# Side-chain replacements in a minibinder for a MIP18 family-like protein

The target is the MIP18 family-like domain-containing protein of *Methylobacterium nodulans*.

Target sequence: MKRKSKTRTEIADILLQHIRRVPGGEHIRGIRIGPRTDVTVLPSFVIDVDAQAGDEANTAVDAIRRMIPILYEIYDVKNFAVH

Starting binder sequence: SLFIYYIINYLTGKATKIIVDNPAAAVDDDYEYIPAAAVKDGDDDDDDGDDEDMIIRIKRAIKSFKKRNRGNMNAALKLFLKWLYRLLRKALNR

Here is the predicted structure of the unmutated complex.
Amino acid sequence: MKRKSKTRTEIADILLQHIRRVPGGEHIRGIRIGPRTDVTVLPSFVIDVDAQAGDEANTAVDAIRRMIPILYEIYDVKNFAVH
Amino acid sequence: SLFIYYIINYLTGKATKIIVDNPAAAVDDDYEYIPAAAVKDGDDDDDDGDDEDMIIRIKRAIKSFKKRNRGNMNAALKLFLKWLYRLLRKALNR
């Protein structure tokens, strides 16, 4: 038996759906997720944030940073390599 | 170059982006971009692989999350914890 797989897009969907409900989350424009090159390390993430957001966006960004490792513990996140 | 990239964003205070882990990766074209506007509302991840490994991993993830954020859990993190418990409940019911 194997754990449930998710794509990078599905992980980002979970993060962004959650953040929409968080104060300051309206300042998050999107998330970029790098490929996982080693199963023992998390990939890199880039969070696009409006520059005018100030401290309110920082709370949402910090929440995303803390959620990512948890999602990668639960799911087997595949690199998108179908080409 | 990672250190310089972080310093520039911090010192200018005008960045429209926040680099979370690896600033050098911001120039890599192998990133998957998901805009916030494209996210579906209310879409639930129907977990087809409901086995004992998923339950164990969710329980471990909840414990890990609570330990990492003990004494410093803002409203955003509390909502995520609630989501994790809901995910566990779904796995147990199926």
């Amino acid at each position: 038996m194997k754990r449930k797989s998710k794509t990078r897009t599905e992980i980002a969907d979970i993060l962004l759906q959650h953040i929409r409900r968080v104060p300051g989350g309206e300042h998050i424009r999107g998330i970029r997720i790098g490929p996982r090159t080693d199963v023992t390390v998390l990939p890199s993430f880039v969070i696009d944030v409006d520059a005018q957001a100030g401290d309110e966006a920082n709370t949402a960004v910090d929440a995303i940073r803390r959620m990512i490792p948890i999602l990668y513990e639960i799911y087997d996140v595949k690199n998108f390599a179908v080409h | 170059s990672l250190f310089i990239y972080y310093i520039i964003n911090y010192l200018t205070g005008k960045a429209t982006k926040i680099i979370v882990d690896n600033p050098a990766a911001a120039v890599d074209d192998d990133y998957e971009y998901i805009p916030a506007a494209a996210v579906k509302d209310g879409d639930d991840d129907d977990d087809d692989g409901d086995d004992e490994d998923m339950i164990i991993r969710i329980k471990r993830a909840i414990k890990s999350f609570k330990k990492r954020n003990r004494g410093n859990m803002n409203a955003a993190l509390k909502l995520f914890l609630k989501w994790l418990y809901r995910l566990l409940r779904k796995a147990l019911n199926r």

All structures and outcomes here are predictions, and none comes from measurement.

## 1. Positions 49 and 80

The model says that G to E at position 49 with F to D at position 80 weakens the interface. Binder F80, in the second helix, lies against target H18, M67, I70 and L71. Aspartate abandons this largely hydrophobic patch for a salt bridge with target R66, probably a poor exchange. Binder E49 finds no lasting partner. The starting design remains the parent.

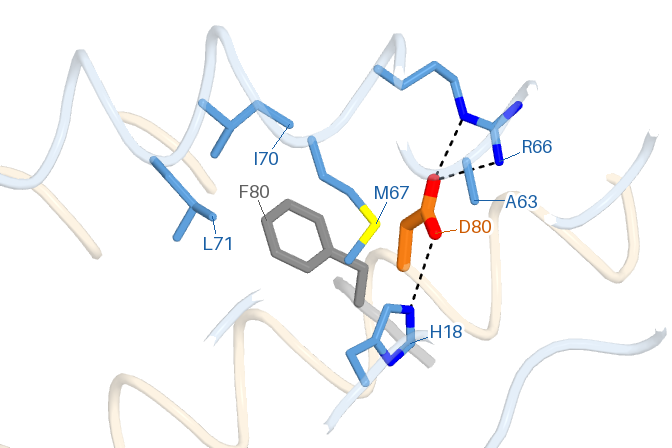
F to D at position 80, with the old side chain gray, the new orange, and target H18, R66, M67, I70 and L71 blue. Only one of the repeated predictions is pictured each time, with dashes for its possible hydrogen bonds; the description keeps to bonds found in a majority of the models.

## 2. Positions 37 and 48

With A to Q at position 37 and D to Y at position 48 in place, predicted binding stays level. Both original loop residues only graze the target. Glutamine makes no stable contact, while tyrosine rests against target K4 and Y75 and hydrogen-bonds to the latter. The added contacts bring no evident benefit, and the parent stands.

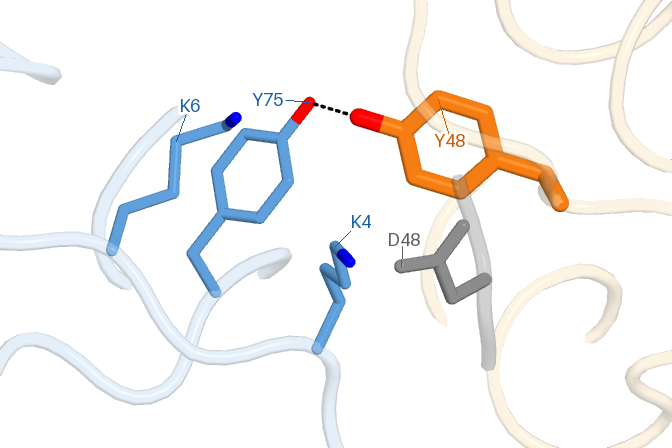
D to Y at position 48 near target K4, K6 and Y75, with the old binder overlaid on the new pose.

## 3. Positions 36 and 53

In the variant with A to H at position 36 and D to Y at position 53, modelled engagement intensifies. Histidine keeps the loop's backbone bond to target R29, adds packing against L16 and R20, and hydrogen-bonds to the target backbone at I28. In the first helix, tyrosine lies along target M1, K2 and R3, where aspartate hardly reaches. Either ring may help by covering more surface. This variant becomes the parent.

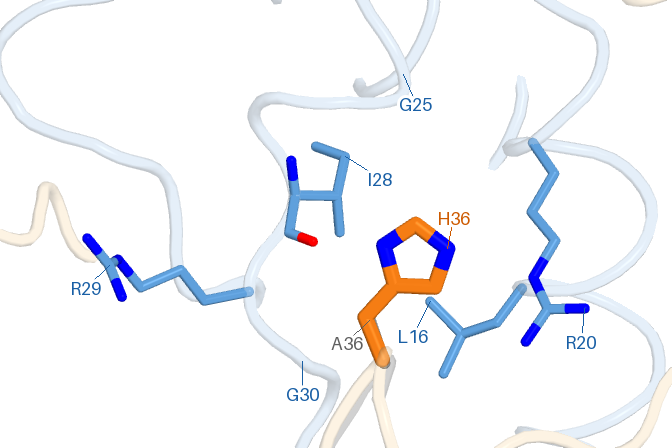
A to H at position 36 among target L16, R20, I28 and R29.

## 4. Positions 31 and 53

If Y to L at position 31 with Y to S at position 53 is tested, it should come out behind the parent. Binder Y31 spans target R32, I33, G34, S44 and V46 and hydrogen-bonds to S44; leucine holds none of this. Serine merely brushes target R3. Both sites seem to reward a broad side chain, though their shares cannot be separated. Both tyrosines stay.

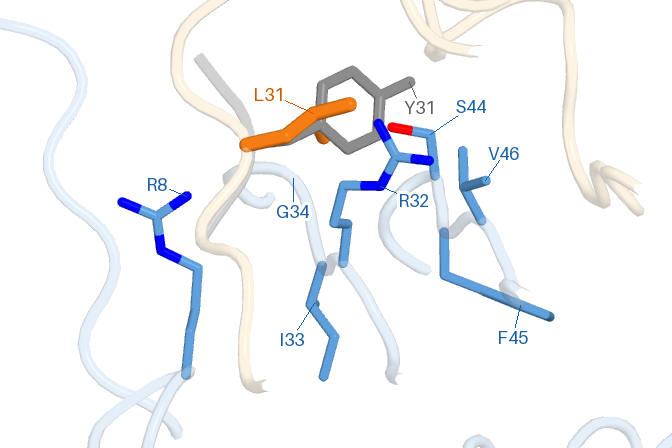
Y to L at position 31 beside target R32, I33, G34, S44 and V46.

## 5. Positions 5 and 68

For Y to L at position 5 with R to M at position 68, the model expects binding to hold. Position 5 loses only a glancing contact with target R32. Position 68 trades a salt bridge with target E73 for packing against R66 and I70, so nonpolar contact may compensate for the lost charge pair. The parent is unchanged.

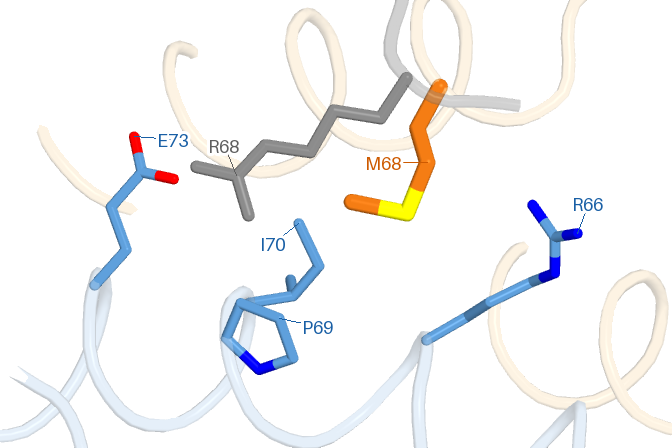
R to M at position 68 near target R66, P69, I70 and E73.

## 6. Positions 3 and 42

According to the model, F to H at position 3 with G to P at position 42 strengthens the interface. Phenylalanine has no stable partner, whereas histidine meets target R29 and D48, its polar ring hydrogen-bonding to the aspartate. Proline settles against target Q17, which glycine only skims.

The pose shifts: binder L2 and I4 form backbone bonds with target A51 and V49, while binder K17 releases V49. This pairing of the first strand plausibly contributes to the gain. Both replacements pass into the new parent.

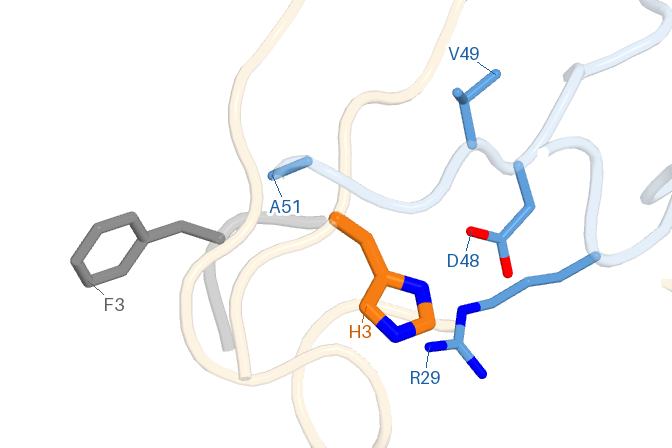
F to H at position 3 near target R29, D48, V49 and A51, with the old binder overlaid on the new pose.

## 7. Positions 10 and 44

With Y to V at position 10 and D to E at position 44, computed binding stays level. Valine preserves the loop's contacts with target F45 and Y72 and adds S44 and I68, suggesting that a ring is dispensable here. Either acid at position 44 scarcely reaches target K4. Neither replacement is kept.

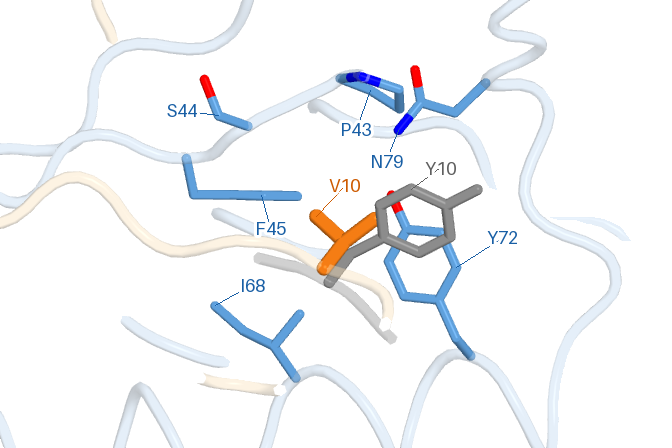
Y to V at position 10 among target S44, F45, I68 and Y72.

## 8. Positions 5 and 39

With Y to L at position 5 and V to A at position 39, predicted engagement grows stronger. Leucine releases target R32 but stays on V46 and D48. Alanine retains target L16 and gives up valine's contacts with D13, Q17 and R20.

These local losses do not explain the gain. Smaller side chains may let neighbours settle, since binder Y6 now hydrogen-bonds to target N58, and binder Y10 to the backbone of target R65. This variant becomes the parent.

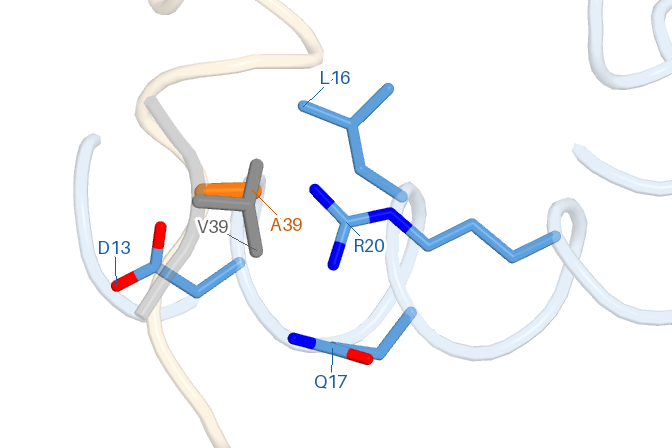
V to A at position 39 beside target D13, L16, Q17 and R20.

## 9. Positions 31 and 32

If tested, Y to W at position 31 with E to M at position 32 should come out level with the parent. Tryptophan covers the same surface as tyrosine without the hydrogen bond to target S44. Methionine loses target R8 and T9 but keeps the backbone pairing with I33. Aromatic coverage and strand pairing appear to matter more than these side-chain hydrogen bonds. The parent stands.

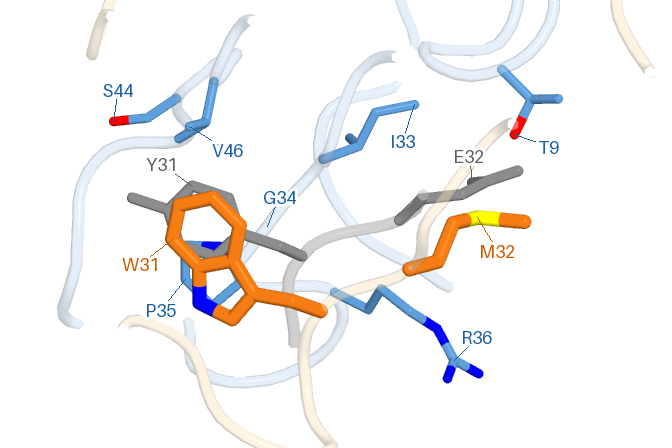
Y to W at position 31 and E to M at position 32 near target T9, I33, P35 and S44.

## 10. Positions 8 and 84

For I to L at position 8 with L to A at position 84, the model expects binding to fall sharply. Binder I8 bonds through its backbone to target S44 and F45 and lies against I47 and R65; here leucine loses all of this. Alanine falls short of target I70, which binder L84 reaches. A strand and a helix lose contact together, so neither replacement can take the blame alone. Both are discarded.

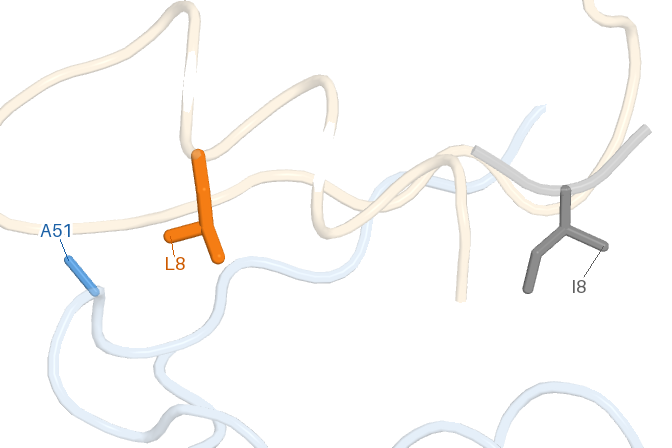
I to L at position 8 with target A51, the old binder overlaid on the new pose.

## 11. Positions 36 and 61

The model says that H to W at position 36 with A to N at position 61 weakens the interface. Tryptophan keeps the backbone bonds but loses histidine's side-chain hydrogen bonds to target R20 and I28, and its packing against L16 and R29. Asparagine touches target I70 as well as I74, but sets a polar amide against hydrocarbon. Either mismatch could be costly, and the parent is retained.

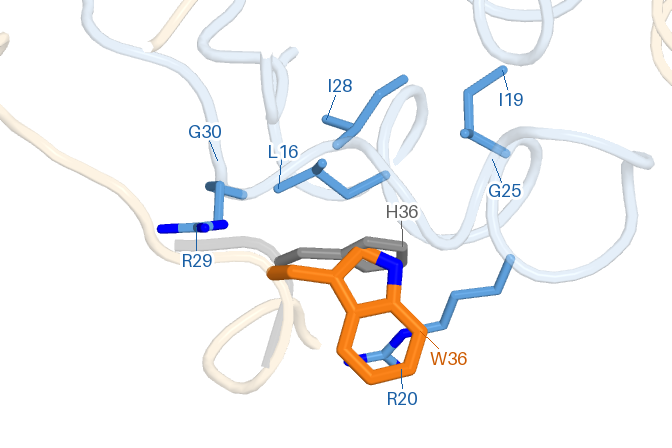
H to W at position 36 among target L16, R20, I28 and R29.

## 12. Positions 3 and 53

With H to D at position 3 and Y to G at position 53 in place, predicted binding falls steeply. Aspartate loses the hydrogen bond to target D48, whose like charge may repel it. Glycine has no side chain to lay along target M1, K2 and R3. The pose shifts, and the first strand's backbone bonds to target V49 and A51 disappear. The variant is dropped.

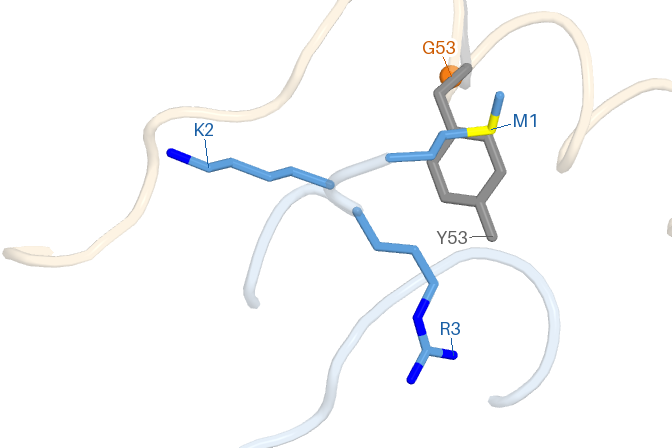
Y to G at position 53 beside target M1, K2 and R3.

## 13. Positions 6 and 84

In the variant with Y to K at position 6 and L to K at position 84, modelled engagement wanes greatly. Binder Y6 pairs with the backbone of target I47, contacts V49 and V61, and hydrogen-bonds to N58; lysine sustains none of this. Binder K84 leaves target I70 for a hydrogen bond to Y75, and the pose moves. Charge probably suits these nonpolar surfaces poorly. The parent stays.

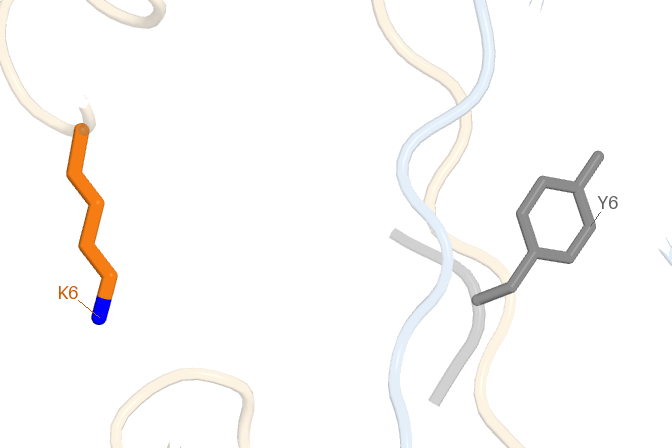
Y to K at position 6, with the old binder overlaid on the new pose and no target residue near enough to draw.

## 14. Positions 3 and 36

If H to F at position 3 with H to A at position 36 is tested, it should trail the parent. Both replacements restore starting residues. Phenylalanine loses target D48, and alanine keeps only backbone bonds to target R20 and R29. The pose shifts and pairing with target V49 and A51 is lost again, suggesting that binder H3 helps hold the strand in place. Both histidines stay.

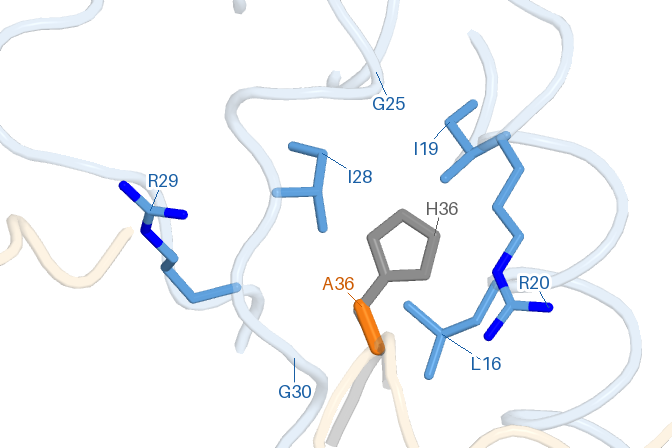
H to A at position 36 among target L16, R20, I28 and R29.

## 15. Positions 5 and 87

For L to A at position 5 with L to H at position 87, the model expects a large fall in binding. Alanine only skims target V46 and D48, and histidine gives up leucine's contact with target I74. Binder V27 and Y31 also lose target V46. Thinner hydrophobic packing at both sites is a likely cause, and neither replacement is kept.

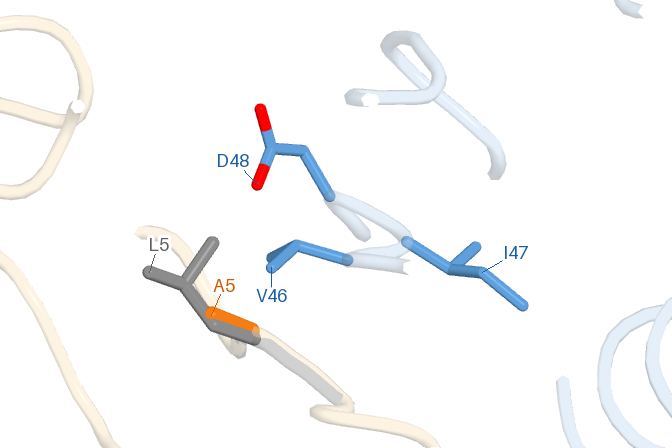
L to A at position 5 beside target V46, I47 and D48.

## 16. Positions 8 and 10

The model says that I to L at position 8 with Y to W at position 10 leaves the interface intact. This time leucine keeps the backbone bond to target F45 and the packing against I47 and R65. Tryptophan, like tyrosine, covers target L42, I68 and P69. Leucine can evidently fit, which points to binder A84, or the combination, as the trouble in variant 10. The parent is unchanged.

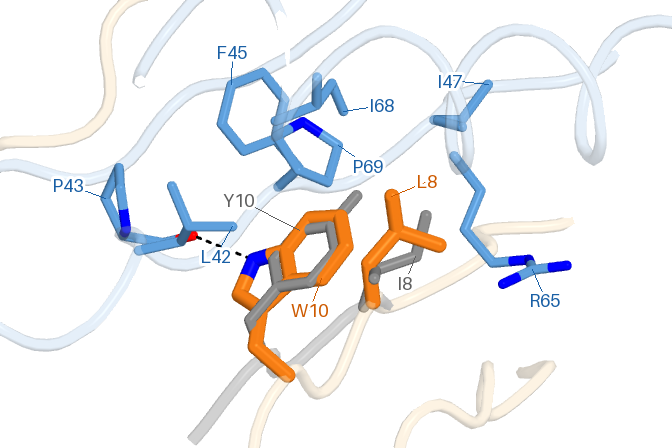
I to L at position 8 and Y to W at position 10 near target L42, F45, I47, R65 and I68.

## 17. Positions 37 and 77

With A to D at position 37 and L to D at position 77, predicted binding stays level. Position 37 remains at the fringe of target R20. Binder D77 exchanges packing against target A63 and R66 for a salt bridge with R66. Aspartate makes the same bridge in variant 1, but here it probably sacrifices much less hydrophobic contact. The parent stands.

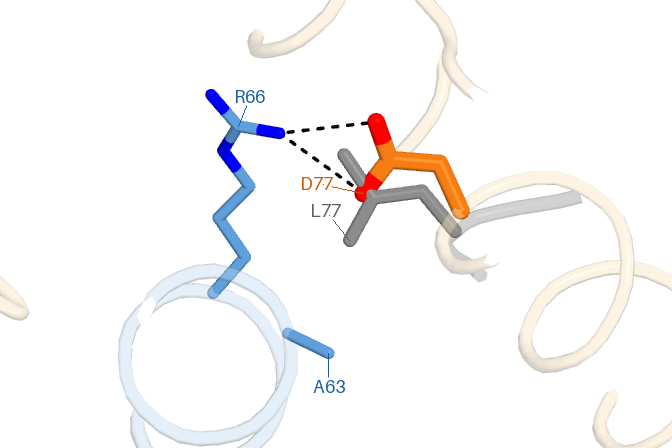
L to D at position 77 beside target A63 and R66.

## 18. Positions 42 and 44

With P to K at position 42 and D to E at position 44, modelled engagement persists unchanged. Lysine loses proline's contacts with target I14 and Q17, and glutamate loses a faint approach to target K4 and K6. Proline thus seems dispensable, which favors binder H3 as the main contributor in variant 6. Neither replacement is adopted.

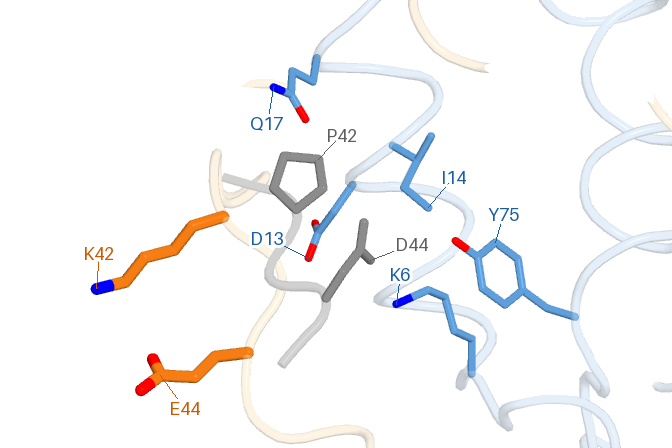
P to K at position 42 and D to E at position 44 near target K6, I14 and Q17.

## 19. Positions 24 and 48

If tested, A to E at position 24 with D to N at position 48 should match the parent. Glutamate, like alanine, only grazes target R32, despite its complementary charge. Asparagine loses packing against target K2 and hydrogen bonds to S5, so these loop contacts appear to contribute little. The parent is retained.

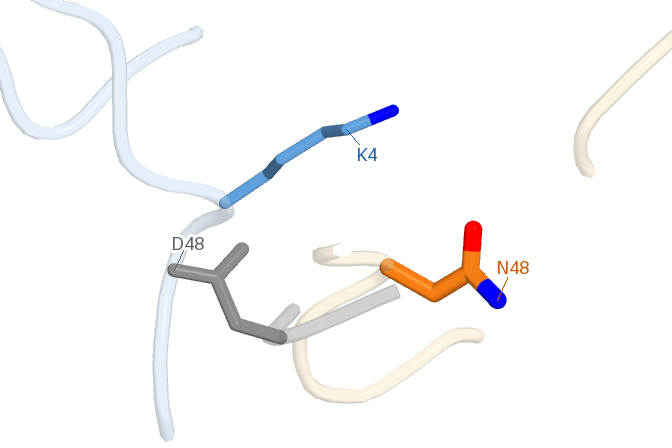
D to N at position 48 near target K4, with the old binder overlaid on the new pose.

## What the target wants from a binder

The best design is variant 8, predicted to bind far better than the start. It carries F to H at position 3, Y to L at position 5, A to H at position 36, V to A at position 39, G to P at position 42 and D to Y at position 53.

Final binder sequence: SLHILYIINYLTGKATKIIVDNPAAAVDDDYEYIPHAAAKDPDDDDDDGDDEYMIIRIKRAIKSFKKRNRGNMNAALKLFLKWLYRLLRKALNR

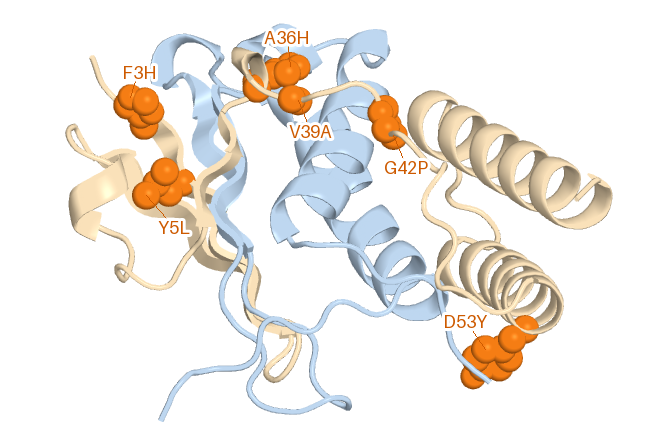
The whole final complex, with the target pale blue, the binder pale orange and side chains that differ from the start as orange spheres.

The predictions favor a first strand paired with the target backbone from F45 to A51. On the binder, this goes with histidine at position 3 to bond with target D48, leucine at 5, tyrosine at 6, and isoleucine or leucine at 8. They also favor a broad aromatic ring at binder position 31, histidine at 36 for combined packing and hydrogen bonding, and tyrosine at 53 along the target's N terminus. In the second helix, hydrophobic side chains at 80, 84 and 87 cover the patch around target M67, I70, L71 and I74. Because replacements come in pairs, these individual preferences remain inferences.

Binder positions 10, 24, 37, 42, 44, 48, 68 and 77 tolerate the alternatives tried. The predictions argue against shrinking the main packing residues, introducing charge at positions 3, 6, 80 or 84, or exchanging extensive hydrophobic contact for a salt bridge.